The target is a bacterial DUF1579 domain-containing protein.

Target sequence: MTNAQPHDEHRWLQQLLGDWTCTSECSAASEPPPSTGTEHVRALGALWVVCEGSASMPDGSSGHMLMTLGYDPAQGAFVGSWAGSMMACMFFYRGTLDAARQTLTLETEGPNCTGGGGTSRYRDVIALAGPDERTLTSLALQPDGSWTQLMQVRYQRVRT

Starting minibinder sequence: SEREELKEEARELLRETKNPEIKEFIEIILELFEDGFISLREFRSLVPALRILVEGGGPEAYFFLYPAISSFVFRKERERERRR

Co-folded model of the target and the binder:
């Protein structure tokens, strides 16, 4: 049986719809070179959004990613997945929205698919900054229990 | 010195990575740093980013960092070629 009526959390995700430019920003601990990309967010019915990202490579090719986000009322949590064209593993998210309904924290745990092995915990934090701007802050859990910011990305909505 | 410490950290990452593309990035970055085309300030910023690529940074960090580092290396290699 399908739930035909979206929850407020499903409606919150609809704010992500549209076309965006993405620019990386320096973190306090690291200043990696800026990069740019684009993201197209489309609805999959009323209950899911699908985010398709692209980032240009120097050889003229593109990196791509696909992120799917929803909300599972039975779990009381946002849920999602992430896959990128440069890696063969998939990440799965469980997320919580803050009381102000501005910041979605997506947690994931998985193997280090890009390097030396083991498992790690990560956060991708989506923060709204008005209708046409948002940020994504990526963090990793450290052995001492603190979270280290890895990078932040600013998203600006493409105007028509 | 900070210079020698950062170089050793980068060499450690070079020994650690099993990804041939990331291995190539680190090798080229070390060459460019030795040849003076990457400043100490720039190198200080690159080493933590390389560690994320080698040890893992999760989905979104990797997606944005890999193209950024690749673009940086490409630009610096072109600068080095122009000076020949």
């Amino acid at each position: 049986m399908t739930n035909a009526q979206p929850h407020d959390e499903h409606r919150w995700l609809q704010q992500l719809l549209g076309d965006w430019t993405c620019t990386s920003e320096c973190s306090a601990a690291s200043e990696p070179p800026p990069s740019t990309g684009t993201e197209h967010v489309r609805a999959l019915g009323a209950l899911w959004v699908v985010c398709e990202g692209s980032a240009s490579m120097p050889d003229g090719s593109s990196g791509h990613m696909l992120m799917t986000l929803g909300y599972d009322p039975a779990q009381g949590a946002f849920v999602g997945s992430w896959a990128g064209s440069m890696m063969a593993c998939m990440f799965f998210y469980r997320g919580t929205l803050d009381a102000a309904r501005q910041t979605l924290t997506l947690e994931t745990e998985g193997p280090n698919c890009t390097g030396g092995g083991g498992t790690s915990r990560y956060r991708d934090v989506i923060a709204l900054a008005g209708p046409d701007e948002r940020t994504l802050t990526s963090l990793a859990l450290q052995p001492d229990g603190s979270w280290t910011q890895l990078m932040q990305v600013r998203y600006q909505r493409v105007r028509t | 010195s900070e210079r020698e410490e950062l170089k050793e950290e980068a060499r450690e990452l070079l020994r650690e990575t099993k990804n041939p593309e990331i291995k190539e990035f680190i090798e080229i970055i070390l060459e460019l740093f030795e040849d003076g085309f990457i400043s100490l300030r720039e190198f200080r910023s690159l080493v933590p980013a390389l560690r994320i690529l080698v040890e893992g940074g999760g989905p979104e960090a990797y997606f944005f960092l890999y193209p950024a580092i690749s673009s940086f290396v490409f630009r610096k290699e072109r600068e080095r070629e122009r000076r020949r």

All structures and binding outcomes described here are computed predictions, not laboratory measurements.

The first mutant changes the binder's Y to V at position 66, in helix 4, where the tyrosine rests against target M57. It is an equivalent predicted binder, so the starting design remains the running best. Valine only grazes M57 and binder S70 leaves target P58, suggesting that neither contact is essential.

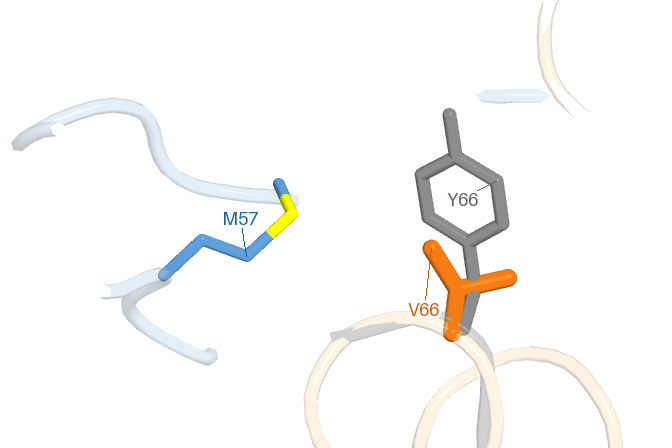
Y to V at position 66, with the old side chain gray, the new one orange and target M57 blue. Each close-up shows one of several predicted models, with close polar atoms joined by dashes; the description keeps to bonds found in a majority of the models.

One residue earlier, L to A at position 65 shortens a side chain lying against target M151. This better predicted binder becomes the running best. Alanine hardly reaches M151, but binder G57 gains a backbone hydrogen bond to target S138, and binder F63 meets target G63. Less bulk may let helix 4 settle more closely.

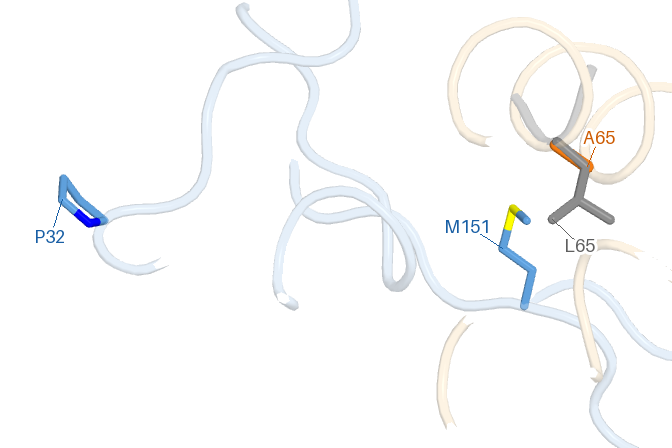
L to A at position 65, with target P32 and M151.

A to M at position 61 enlarges a helix 4 residue that contacts target L150. The result is a far poorer predicted binder. The complex cannot be modelled reliably, perhaps because methionine does not fit between the helix and the target's strands.

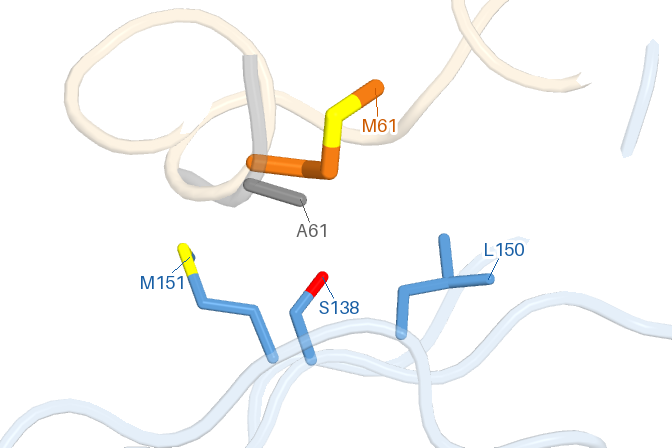
A to M at position 61, with target S138, L150 and M151.

F to M at position 64 replaces a helix 4 ring seated on target C22, S24, M151 and V153. This mutant is a poorer predicted binder. Methionine loses C22 but keeps the others, adding packing and a backbone hydrogen bond with target S35. The rigid ring probably fills this largely nonpolar patch better.

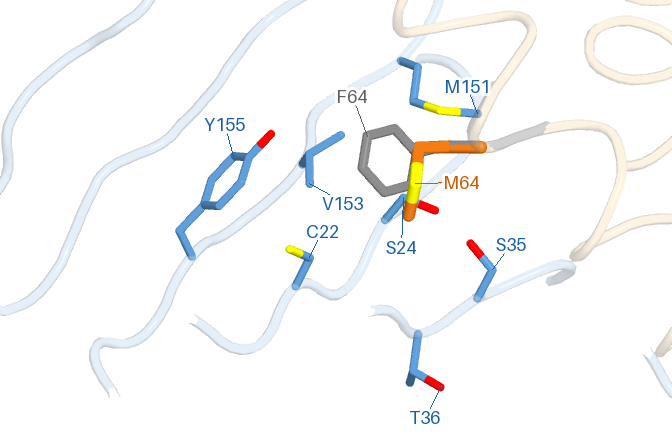
F to M at position 64, with target C22, S24, S35, M151 and V153.

The next mutant combines G to N at position 56, G to I at position 58 and Y to L at position 66. Together the two loop glycines skim target F91, N112, T114 and Y122, while the tyrosine contacts target M57. It is a far poorer predicted binder, with no dependable placement on the target. The loop may need glycine's small size or flexibility, although no replacement is isolated.

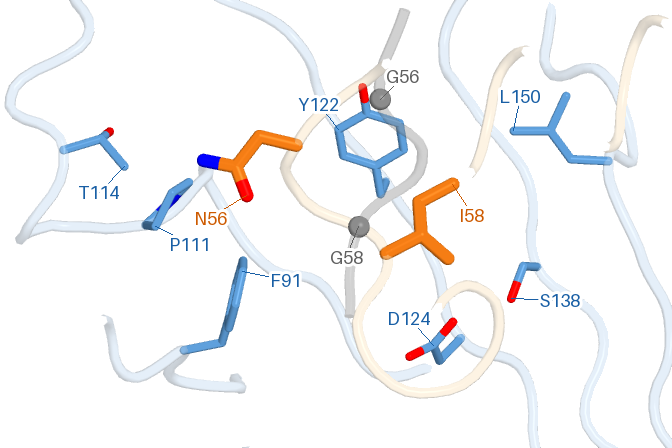
G to N at position 56 and G to I at position 58, with target F91, T114 and Y122.

G to S at position 57 alters the loop residue whose backbone hydrogen-bonds to target S138. This gives a comparable predicted binder and is not retained. The bond switches to target Y122, possibly offsetting lost packing against target Y93 and L150.

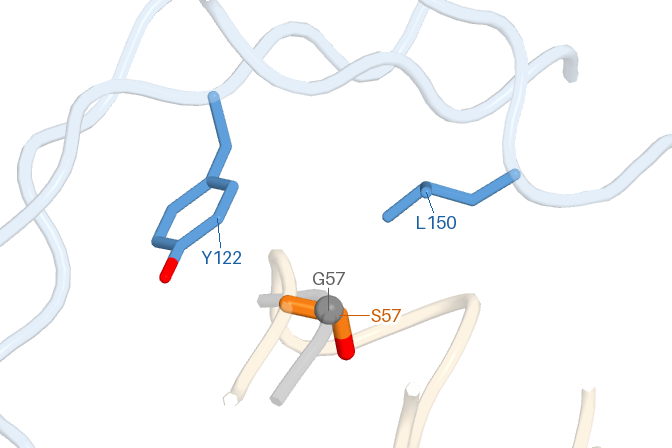
G to S at position 57, with target Y122 and L150.

In helix 3, E to P at position 55 replaces a residue with a backbone hydrogen bond to target N112. A poorer predicted binder results. That bond disappears, as does the one from binder G57 to target S138. Proline, rigid and lacking an amide hydrogen, may distort the helix end and adjoining loop.

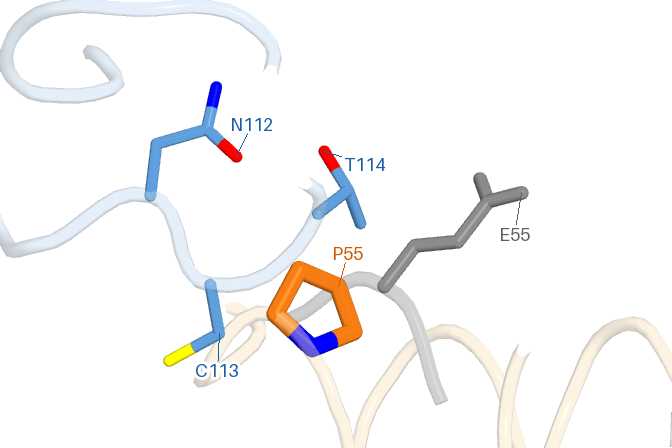
E to P at position 55, with target N112, C113 and T114.

S to A at position 45 removes a hydroxyl from a helix 3 residue that brushes target A29. The mutant is neither a better nor a poorer predicted binder, and serine stays. Alanine makes the same marginal contact, so the hydroxyl seems to contribute little here.

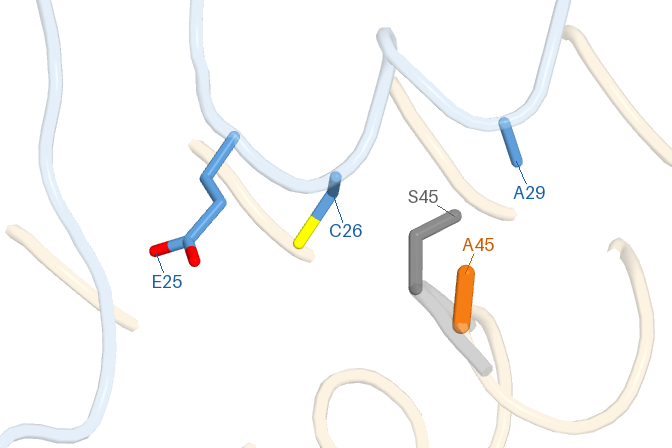
S to A at position 45, with target E25, C26 and A29.

G to L at position 58 adds a side chain where the loop lightly touches target F91 and Y122. It yields a poorer predicted binder. Leucine lies against target Y122, S138 and L150, but the binder shifts. Despite other new contacts, binder G57, A61 and Y66 lose their respective interactions with target S138, L150 and M57. Making room for leucine apparently costs more than it gains.

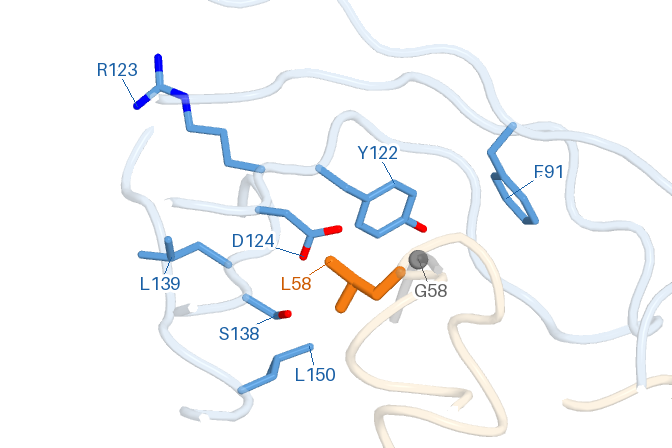
G to L at position 58, with target F91, Y122, S138 and L150.

P to M at position 67 replaces a helix 4 proline resting on target A55 and M57. The mutant is a better predicted binder and takes over as the running best. Methionine keeps both contacts and reaches target G63, while binder Y66 moves from target M57 to M86 and binder S70 picks up M57. Longer nonpolar reach and a more regular helix could both contribute.

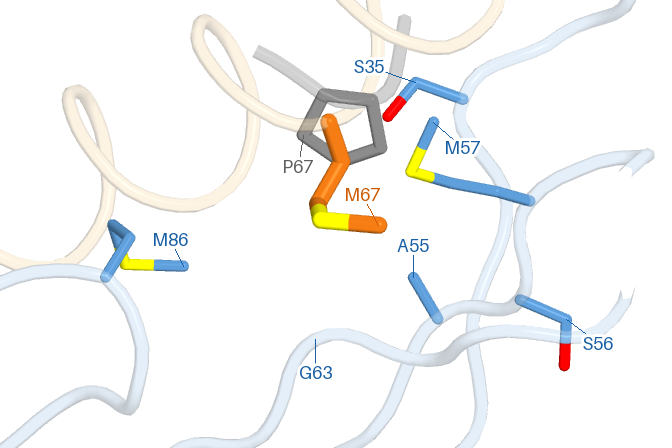
P to M at position 67, with target A55, M57, G63 and M86.

Another mutant joins E to K at position 55, P to K at position 59 and A to L at position 61. The glutamate grazes target N112 and T114, the helix 4 proline sits against target W82, F91 and Y93, and the alanine contacts target L150 and M151. The combination is a far poorer predicted binder. No convincing complex emerges, plausibly because of charge among the aromatic rings or crowding at position 61, though these effects are not separated.

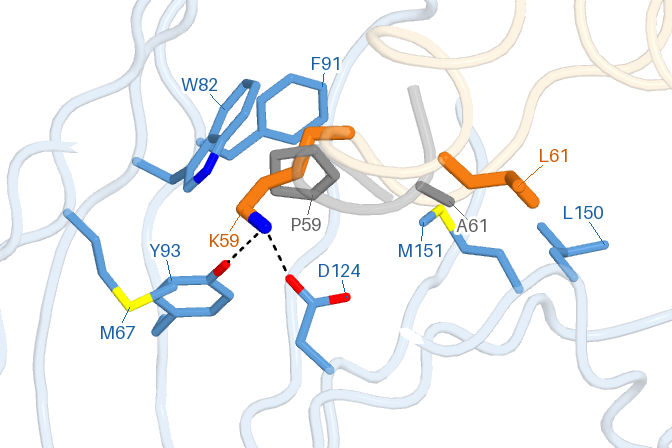
P to K at position 59 and A to L at position 61, with target W82, F91, Y93, L150 and M151.

Within helix 4, E to D at position 60 accompanies A to S at position 68 and F to L at position 72. The glutamate hydrogen-bonds to target W82, contacts target M67, D124 and L136, and lies near the like-charged target E39. The alanine touches target C26, and the phenylalanine has no consistent partner. Together the replacements make a poorer predicted binder. Aspartate keeps the hydrogen bond but brings its charge close to D124, while neither other residue holds a contact. Repulsion or lost packing could be responsible.

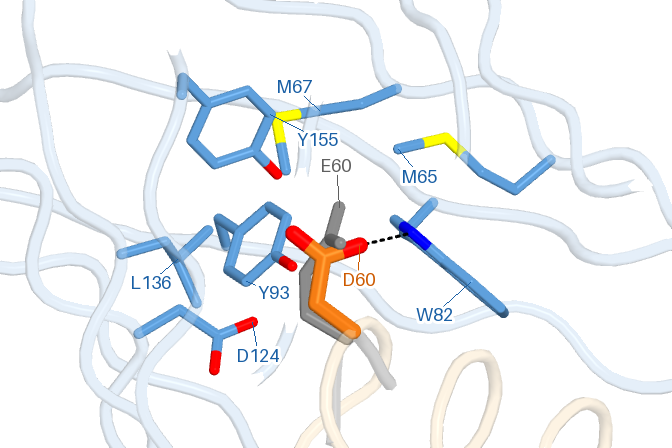
E to D at position 60, with target M67, W82, D124 and L136.

E to A at position 55, E to V at position 60 and F to Y at position 74 form the next mutant. Binder E55 skims target N112 and T114, binder E60 occupies the site just described, and binder F74, in helix 4, contacts target P58 and D59. This is a better predicted binder, and all three replacements enter the running best. Alanine remains peripheral, tyrosine keeps the same partners, and valine sits against target D124 and L136 without the hydrogen bond to W82. Removing negative charge near target E39 and D124 may help, but no single replacement can be credited.

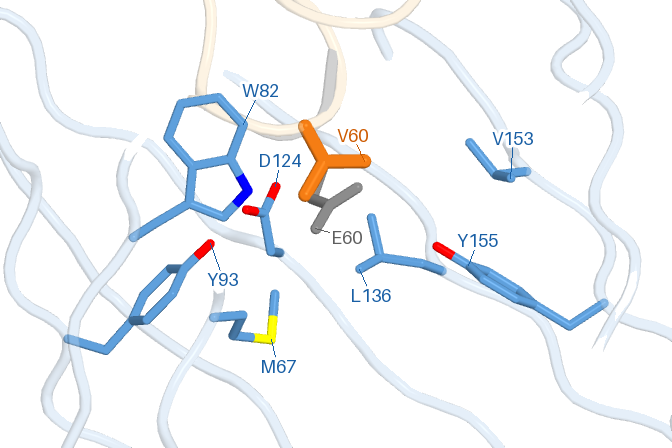
E to V at position 60, with target W82, D124 and L136.

A to N at position 55 makes a residue polar where it brushes target N112 and Y122. The outcome is a similar predicted binder, so alanine stays. Asparagine instead skims target G115 and G116, consistent with a minor role for this side chain.

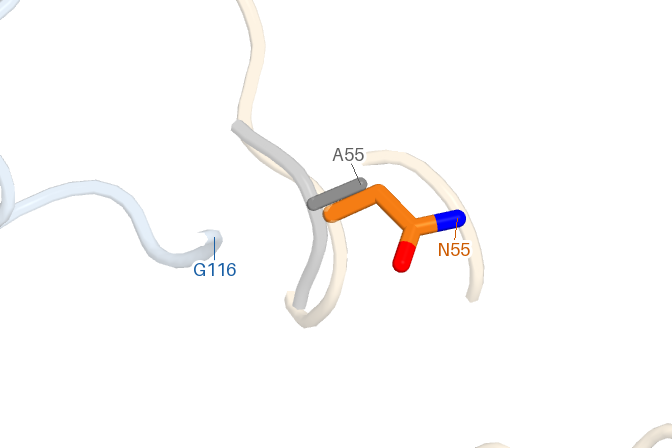
A to N at position 55, with target G116.

K to R at position 18 changes a loop residue lying against target G115. As a predicted binder it is on a par with the running best, which stands. Arginine scarcely reaches G115 and binder N19 leaves target T114, implying that these contacts matter little.

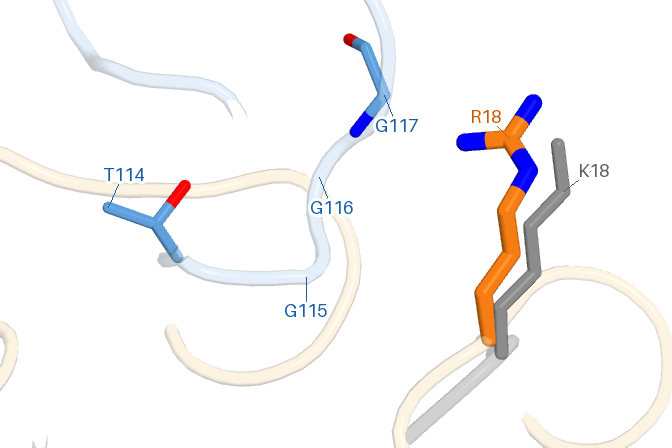
K to R at position 18, with target T114, G115, G116 and G117.

E to K at position 16 reverses a helix 1 charge that has no persistent target contact. It gives an equivalent predicted binder and is not kept. Lysine also finds no partner, probably being too far from the target.

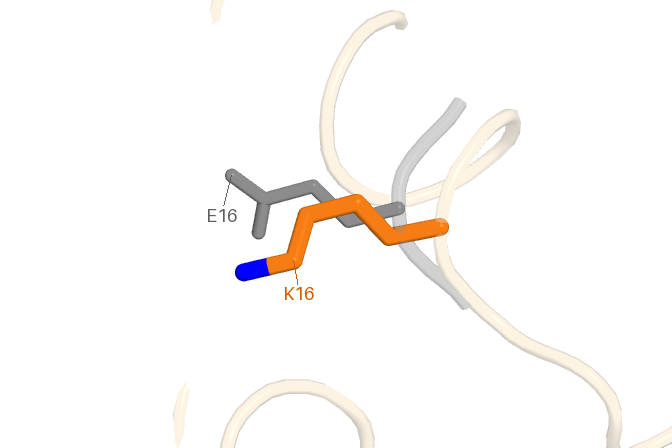
E to K at position 16, with no target residue near enough to draw.

The overall best carries E to A at position 55, E to V at position 60, L to A at position 65, P to M at position 67 and F to Y at position 74. It is a far better predicted binder than the starting design, with a confidently modelled interface.

Final sequence: SEREELKEEARELLRETKNPEIKEFIEIILELFEDGFISLREFRSLVPALRILVAGGGPVAYFFAYMAISSFVYRKERERERRR

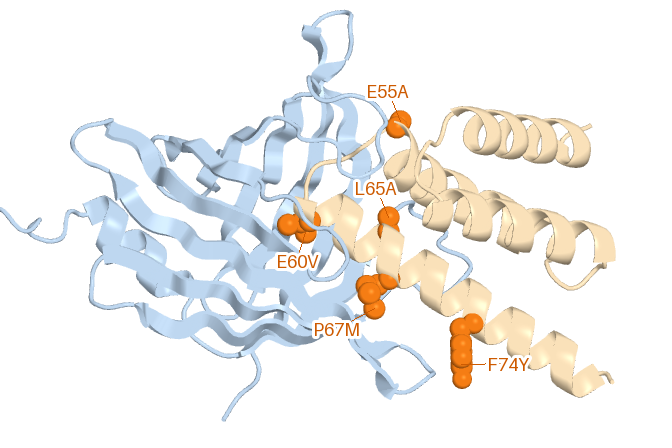
The final complex, with the target pale blue, the binder pale orange and replaced side chains as orange spheres.

The predictions favor a largely nonpolar helix 4 laid against the target's strands. Binder P59 meets target W82, F91 and Y93, the binder's Y62 and F63 rings cover the area around target M86, and binder F64 suits the patch at target C22 and V153 better than methionine does. Binder positions 61 and 65 favor small alanines, position 67 favors methionine over proline, and position 60 may prefer an uncharged side chain, though that evidence comes only from combined replacements. The changes to avoid in the binder are bulk at positions 58 and 61, proline at position 55 and, tentatively, negative charge beside target D124.